The surface that the binder covered was a helical face of the YcxB-like C-terminal domain-containing protein from Clostridia, where aromatic side chains lay among charged and polar ones. The binder was a helical miniprotein of 65 residues.

Target sequence: MMEPVYYMEYSESFKIVNEMYTALYKYRNTKAWGPFKVQDIRTKAYEEARKRWAELKRISRKERTVKVSFCEDGFTCVTGDVTQEFSYGEIECICETDTTLALVADKRRKKEGFIALKKGSVKGKNLADLKEFLLKKCTKAGGSIQYL

Starting binder: GLRAFIRTRAFRRANRRFKRWMRRDGPRSRAARRHAPRRFVAALVHRFPDSLADVDPEDLERVVA

Predicted starting complex, target first:
């Protein structure tokens, strides 16, 4: 495995899971006809996060630790025993909230198409540098990060 | 944690308003009344994310139920 240019590591918590589902539903709202009510987005994200957290709280912190390696030619997401590999070329959108940076893969990534990452988990380097790196590597994303 | 959060003035005021709303203007069906605490807790987690960062949502739901 090549040494990553950027590395993120964090253990899942209910707060993080809720923030990530909130980002997901905000993103989906940009694709829907008409506005969703903000209160409905919060409630729907909370309900999904509650279900997911019920599963995650039963396993060790090590097994729910997320490790993201951004290498020169692609990135990987490792959680427990599961490794997912992505190319930068399949990322069609980069978006963010106050807490979450998200990489949206194209439709071919059916179940892993919204990759939510915890801001502030970047080891040894700052978030701004990572964002500029991703903008250069993710050529389909259109040169900007959409604030949700 | 949970114990500290439920002692705050912010929670006590929000919870009193929620309970009053449930009595006067809230849903009438049994199912909707059971669901209302989740909507309230969802709003609390949004409003006080740092205070509730280490709190299990099921425990807070039981407190407000």
């Amino acid at each position: 495995m090549m040494e990553p240019v950027y590395y993120m590591e964090y253990s899942e918590s209910f707060k993080i899971v809720n923030e990530m589902y909130t980002a997901l539903y905000k993103y989906r709202n940009t694709k829907a006809w008409g506005p969703f009510k903000v209160q409905d987005i919060r409630t729907k994200a909370y309900e999904e996060a509650r279900k997911r957290w019920a599963e995650l709280k039963r396993i060790s912190r090590k097994e729910r630790t997320v490790k993201v390696s951004f290498c020169e030619d692609g990135f990987t997401c490792v959680t427990g025993d599961v490794t997912q590999e992505f190319s930068y070329g399949e990322i069609e959108c980069i978006c963010e909230t106050d807490t979450t940076l998200a990489l949206v893969a194209d439709k071919r990534r059916k179940k892993e198409g919204f990759i939510a990452l915890k801001k502030g988990s970047v080891k040894g380097k700052n978030l701004a540098d990572l964002k500029e790196f991703l903008l250069k590597k993710c050529t389909k994303a259109g040169g900007s990060i959409q604030y949700l | 944690g949970l114990r500290a959060f439920i002692r705050t003035r912010a929670f006590r005021r929000a919870n009193r308003r929620f309970k009053r709303w449930m009595r006067r203007d809230g849903p009438r069906s049994r199912a909707a009344r059971r669901h209302a605490p989740r909507r309230f807790v969802a709003a609390l987690v949004h409003r006080f994310p740092d205070s509730l960062a280490d709190v299990d949502p099921e425990d807070l739901e039981r407190v407000v139920a």

Every structure here, and every gain, loss or neutral effect, was a computational estimate rather than a measurement. Each trial introduced mutations into the best binder so far, called the working design, and was judged against it.

## Trial 1: R38Y/V45Y

In the binder's third helix, R38 lay against target Y46, close to the like charge of target R50, while V45 touched target F14. Both became tyrosine, and the predicted grip tightened. Y38 packed against target Y46 and R50, and Y45 spanned target F14 and Y46, although binder D50 lost its salt bridge to target K15. Relief of charge repulsion and broader aromatic contact may both have helped. The pair was carried forward.

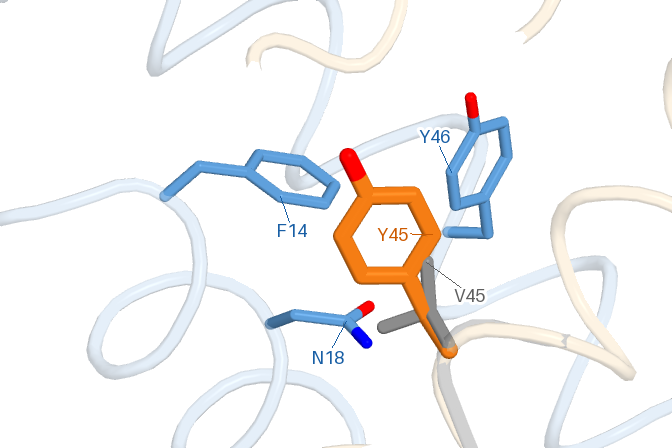
V45Y beside target F14, N18 and Y46, with the old side chain gray, the new one orange and the target's residues blue. These views use one predicted model apiece and draw its polar contacts as dashes; the discussion ignores those that don't recur across predictions.

## Trial 2: A53Q/E61A

The binder's loop residue A53 rested on target K15. E61, in the fourth helix, touched target Y46 and R50, hydrogen-bonding to the first and forming a salt bridge with the second. A53Q/E61A came out far behind the working design in predicted binding, and no reliable pose emerged. Alanine could supply neither of the glutamate's polar bonds, a plausible cause, though the glutamine may have contributed.

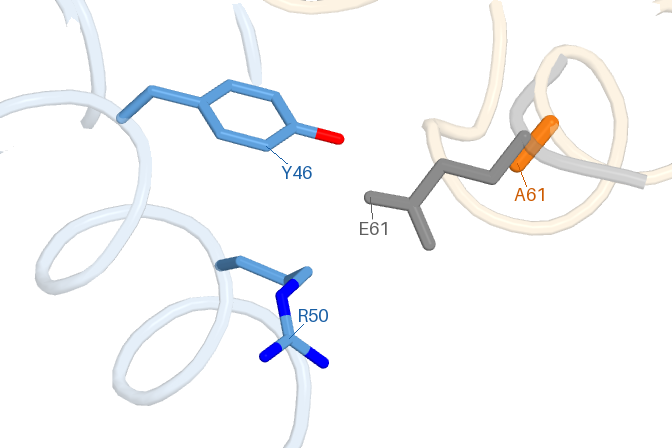
E61A with target Y46 and R50.

## Trial 3: A32S/V41I

Both mutations fell in the third helix, where A32 had no stable contact with the target and V41 leaned on target Y46. The computed effect was an improvement. S32 made no lasting contact either, I41 still met target Y46, and binder E61 stopped packing against target R50. The extra carbon of isoleucine perhaps fitted the ring better, but the contacts did not establish this. Both mutations were kept.

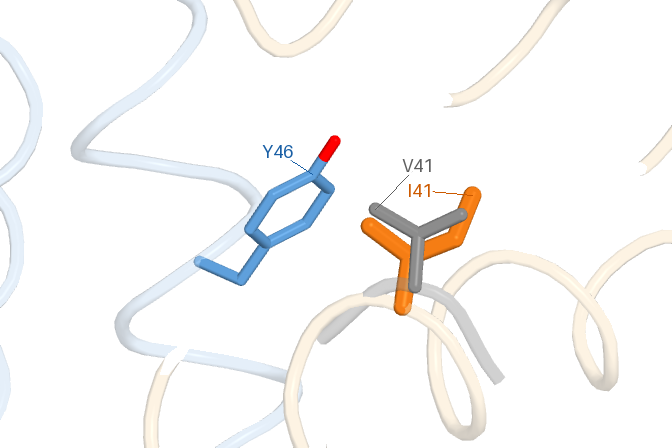
V41I next to target Y46.

## Trial 4: D50N/P57S

By now the binder's loop residue D50 had no regular partner, whereas P57, in the fourth helix, nestled against target F14, Y46 and W53. D50N/P57S rendered the binder far less potent in the prediction, and its placement became uncertain. Proline rings pack well against aromatic faces, which a small polar serine would probably imitate poorly.

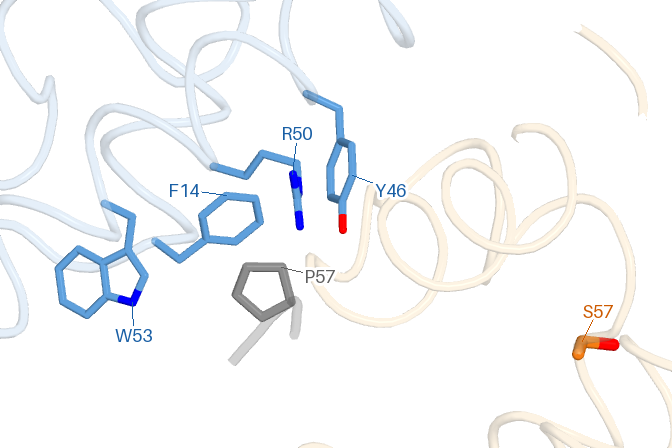
P57S laid onto the earlier pose, with target F14, Y46, R50 and W53.

## Trial 5: N15F/E58Y

N15, in the binder's second helix, made no consistent target contact, and E58, in the fourth, formed a salt bridge with target K57. With N15F/E58Y, the modelled hold grew firmer. Y58 lay against target R50 and A54 and hydrogen-bonded to the backbone of that arginine, while F15 found no partner. A ring with a polar tip seemed to suit the site better than a carboxylate, though an indirect effect of F15 remained possible. Both joined the working design.

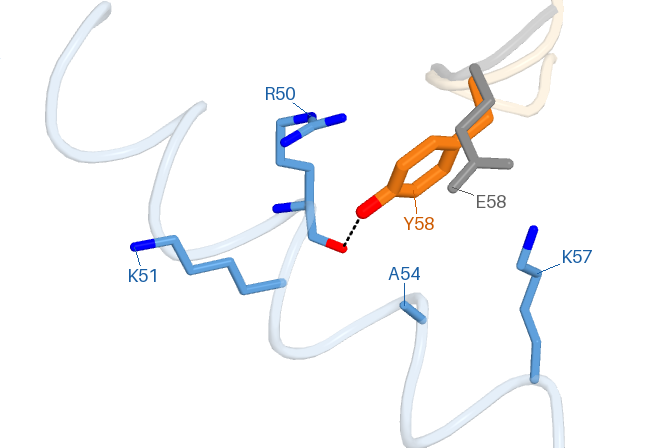
E58Y among target R50, K51, A54 and K57.

## Trial 6: A4E/M22L

Neither A4, in the binder's first helix, nor M22, in its second, engaged the target steadily. A4E/M22L was predicted to be about level with the working design and was not adopted. The new side chains stayed clear too, which probably explained the neutral result. Binder H46 gained a hydrogen bond to target R42 and lost contact with target T22.

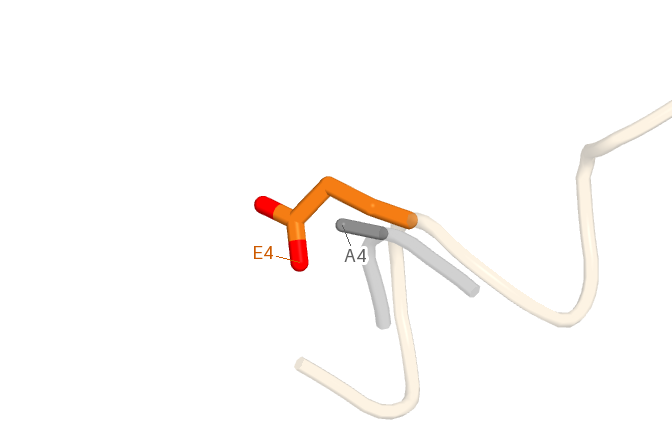
A4E, with no target residue near enough to be drawn.

## Trial 7: F48Y/Y58E

The binder's loop residue F48 had no settled contact, while Y58 lay on target R50 and A54 and bonded to the arginine's backbone. The computed effect of F48Y/Y58E was a large reduction in binding. The pose shifted, and neither new residue engaged the target. Binder Y38 left target Y46 and R50, and binder H35 left target T43, suggesting that the ring at 58 had helped to seat the neighboring helix.

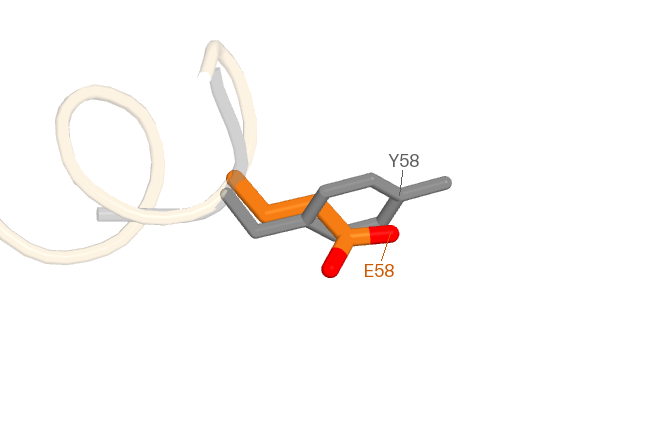
Y58E, with the old binder laid onto the new pose and no target residue close enough to show.

## Trial 8: I41V/Y58E

I41V/Y58E restored two starting residues, replacing the isoleucine on target Y46 and the tyrosine on target R50 and A54. It made the binder much less potent, by prediction. V41 still touched target Y46, and E58 formed salt bridges with target R50 and K57. Among other rearrangements, binder Y38 lost target Y46 and binder A42 lost target R42. Charge pairing apparently could not replace the tyrosine's packing, though the valine may have shared responsibility.

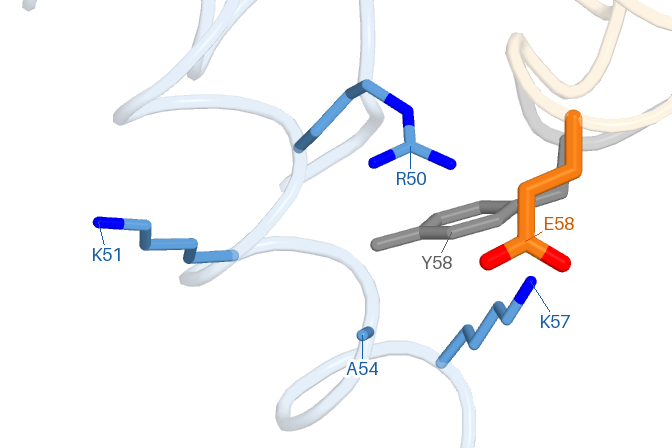
Y58E near target R50, K51, A54 and K57.

## Trial 9: P57A/E61Q

Binder P57 sat against target F14, Y46 and W53, and E61 bonded to target Y46 and R50. When they became alanine and glutamine, the predicted grip loosened greatly, leaving no dependable pose. Alanine offered the aromatic cluster less surface, and glutamine kept the glutamate's shape without its charge. Either loss could have mattered.

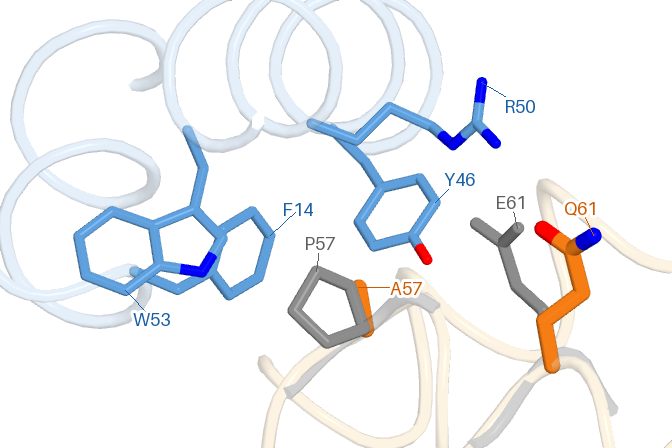
P57A/E61Q superimposed on the earlier pose, with target F14, Y46, R50 and W53.

## Trial 10: A42M/D56S

A42, in the binder's third helix, fitted against target R42 and Y46. D56, in the loop, hydrogen-bonded to target W53 and paired with target K57. A42M/D56S fell far behind the working design in computed binding and could not be placed with confidence. Methionine may have crowded a close contact, while serine gave up the charge that complemented the lysine.

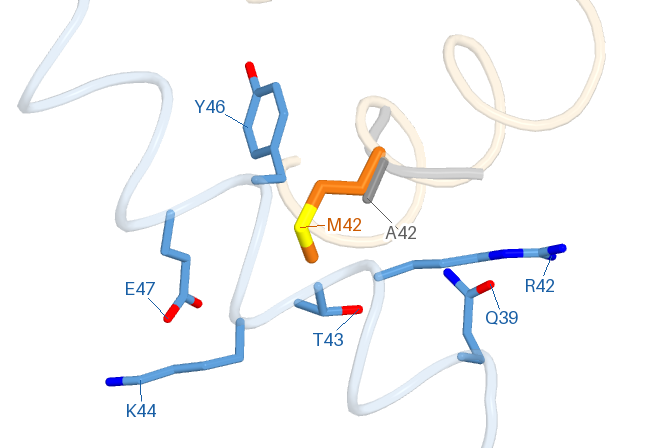
A42M on the earlier pose, near target Q39, R42, T43 and Y46.

## Trial 11: R39Q/P49L

R39, in the binder's third helix, packed against target Q39, with a backbone hydrogen bond, and formed a salt bridge to target D40. P49, in the loop, only grazed target K15. The predicted effect of R39Q/P49L was a steep decline, with no well-defined pose. Neutral glutamine could not keep the salt bridge, and removing proline may have relaxed the loop.

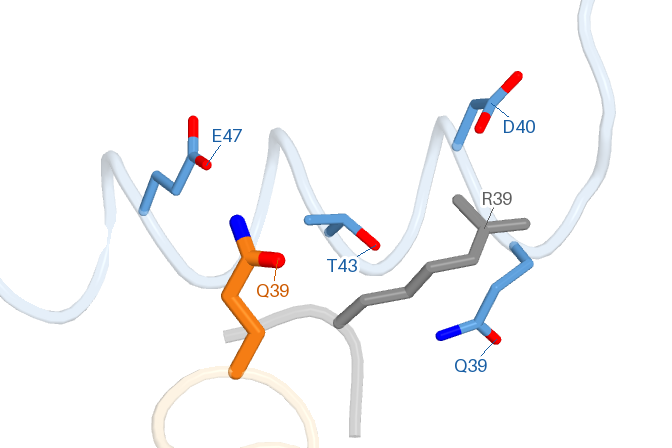
R39Q overlaid on the earlier pose, with target Q39, D40, T43 and E47.

## Trial 12: A53Y/E61I

Binder A53 touched target K15, and E61 linked target Y46 and R50. A53Y/E61I left the binder far less potent in the model, without a trustworthy pose. Isoleucine could neither accept a hydrogen bond with its side chain nor balance the arginine's charge. This again implicated position 61, although the bulky tyrosine was not cleared.

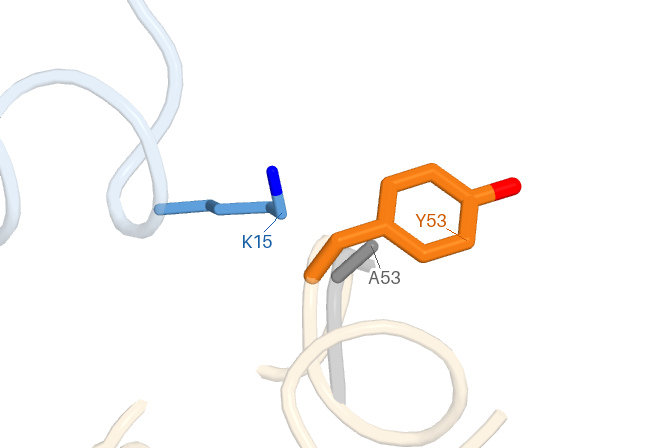
A53Y placed on the earlier pose beside target K15.

## Trial 13: Y45S/P49I

Binder Y45 covered target F14 and Y46, while P49 brushed target K15. After Y45S/P49I, the expected grip was much weaker and the pose unresolved. Serine retained a hydroxyl but removed the ring, probably uncovering the target's aromatic patch. A change in the loop's shape may have added to the cost.

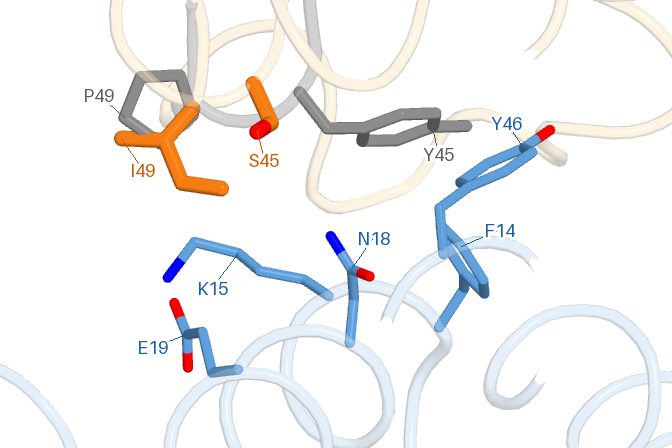
Y45S/P49I set on the earlier pose, with target F14, K15, N18, E19 and Y46.

## Trial 14: H35N/A53E

H35, in the binder's third helix, touched target T43 and hydrogen-bonded to target E47, and A53 rested on target K15. H35N/A53E came out roughly even with the working design in predicted binding and was set aside. N35 only skimmed the histidine's partners, and E53 packed against the lysine without a salt bridge. Both positions seemed to allow some latitude, unless a loss at one offset a gain at the other.

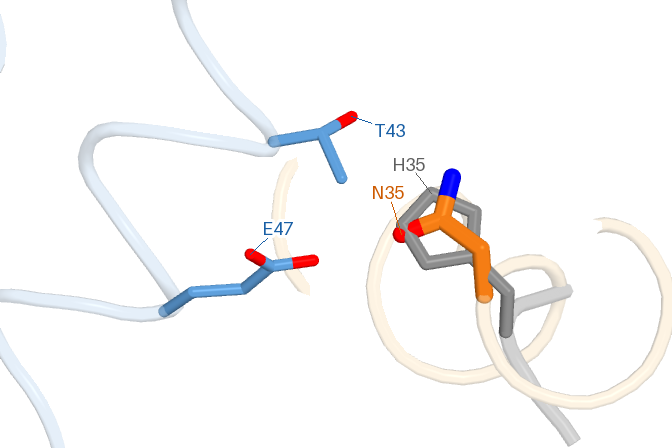
H35N with target T43 and E47.

## Trial 15: A42L/Y45W

These mutations enlarged binder A42, against target R42 and Y46, and binder Y45, against target F14 and Y46. The computed effect was a severe loss of binding, and no convincing pose was found. Two bulkier side chains a turn apart may have held the helix away from the target tyrosine.

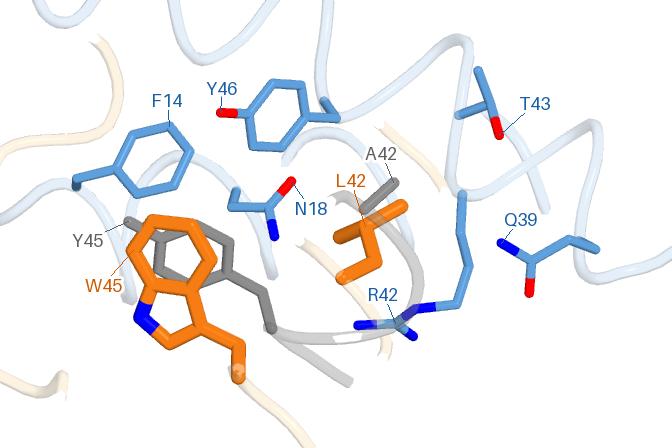
A42L/Y45W with target F14, N18, Q39, R42, T43 and Y46.

## Trial 16: I41V/A43P

In the third helix, I41 lay on target Y46 and A43 scarcely reached target Q39. I41V/A43P made the binder far less potent by prediction, and its position was left in doubt. Valine had been compatible with a pose before, so proline was the likelier cause. Lacking an amide hydrogen, it tends to break a helix.

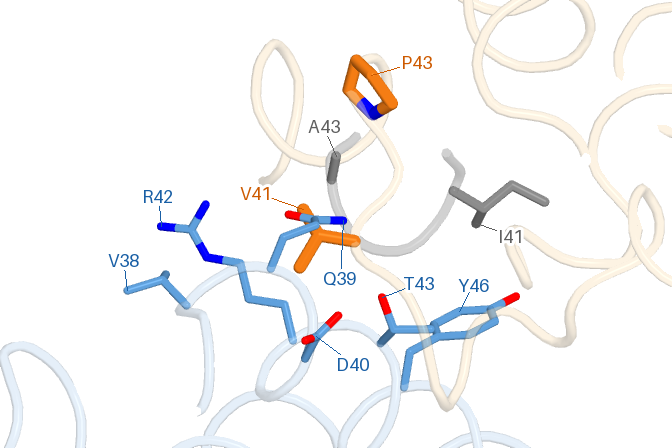
I41V/A43P mapped onto the earlier pose, with target Q39, R42, T43 and Y46.

## Trial 17: Y38E/P57D

Binder Y38 packed against target Y46 and R50, and P57 against target F14, Y46 and W53. Both became acidic, and the modelled hold slackened drastically, with no credible pose. Despite the nearby arginine, carboxylates were probably poor substitutes for rings on this aromatic surface, since burying a charge means stripping away its water.

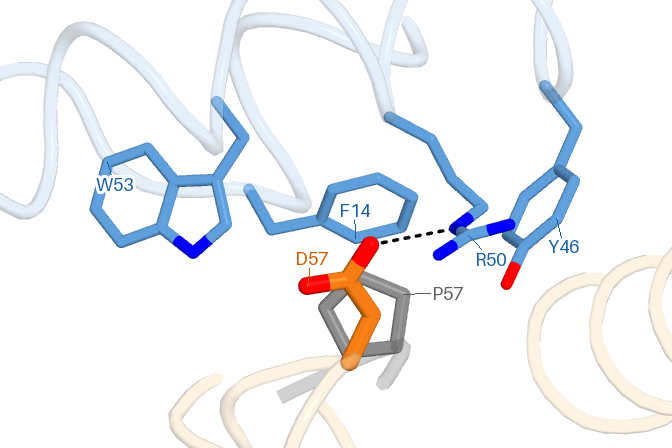
P57D with target F14, Y46, R50 and W53.

## Trial 18: A42S/E61N

Binder A42 abutted target R42 and Y46, while E61 bonded to target Y46 and R50. A42S/E61N trailed the working design by a wide margin in predicted binding. S42 still touched the tyrosine and hydrogen-bonded to the backbone of target R42, but N61 made no stable contact. Binder Y38 gained a hydrogen bond to target R50, and binder H35 slipped off target T43. The shorter, uncharged residue at 61 seemed the more likely fault.

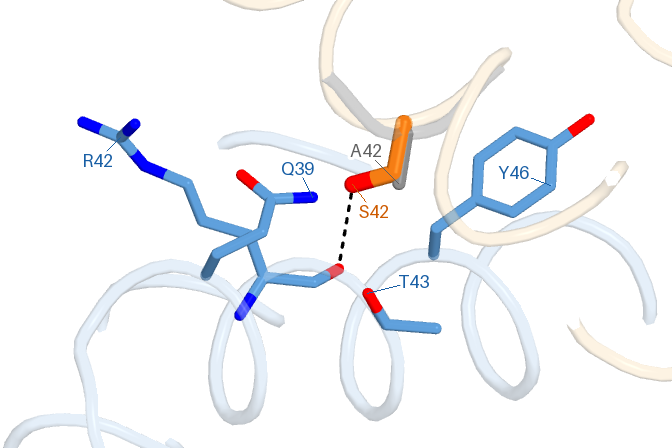
A42S among target Q39, R42, T43 and Y46.

## Trial 19: P49D/A53W

In the binder's loop, P49 lightly touched target K15 and A53 packed against it. The predicted effect of P49D/A53W was a large drop in binding, with no secure pose. Such modest contacts did not explain the result. Lost loop rigidity or the bulk of tryptophan could have been responsible.

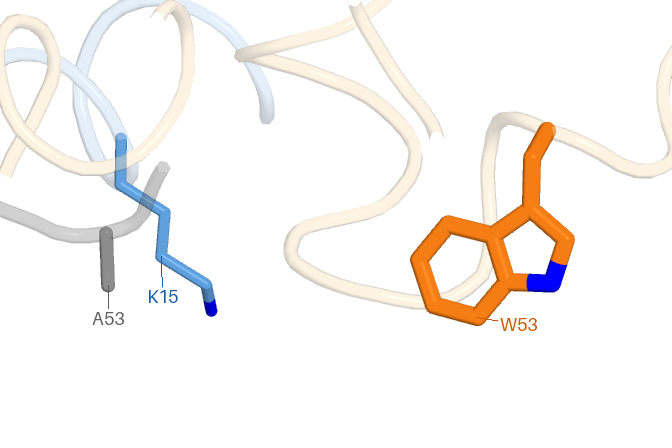
A53W laid over the earlier pose, next to target K15.

## What the target wanted

The best design came from trial 5 and carried N15F/A32S/R38Y/V41I/V45Y/E58Y. Its predicted binding was far better than that of the starting binder, and its interface was modelled with confidence.

Final binder: GLRAFIRTRAFRRAFRRFKRWMRRDGPRSRASRRHAPYRFIAALYHRFPDSLADVDPYDLERVVA

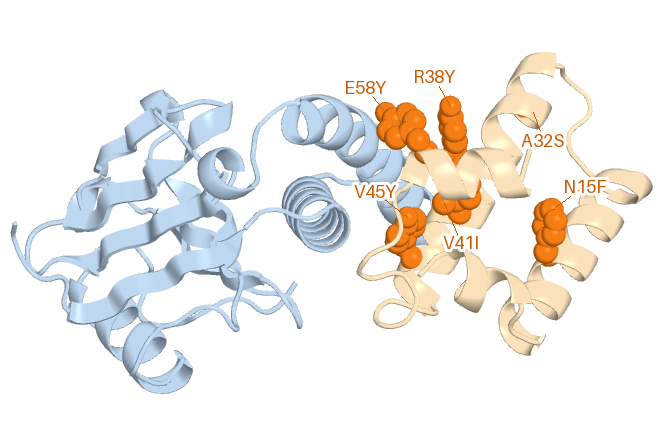
The whole final complex, with the target pale blue, the binder pale orange and the side chains that differ from the start as orange spheres.

Because mutations came in pairs, the preferences at single positions remained inferences. The predictions favored enclosing target Y46 with binder residues that packed closely: tyrosines at 38 and 45, isoleucine at 41, a small alanine at 42 and proline at 57. Binder Y45 and P57 also covered target F14, and the proline reached target W53.

Around target R50, they favored binder Y38 and Y58 for packing and E61 for charge pairing. Every variant that replaced that glutamate was predicted to bind far worse. At the margins, they favored keeping binder R39 opposite target D40 and binder D56 opposite target W53 and K57. Binder positions 4, 22, 35 and 53 appeared to tolerate some change.

The predictions disfavored extra bulk at binder position 42, serine or tryptophan at 45, acidic residues at 38 and 58, proline within the third helix, and replacement of the prolines at 49 and 57. Overall, they favored rings laid against the target's aromatic residues and arginine, with complementary charges around them.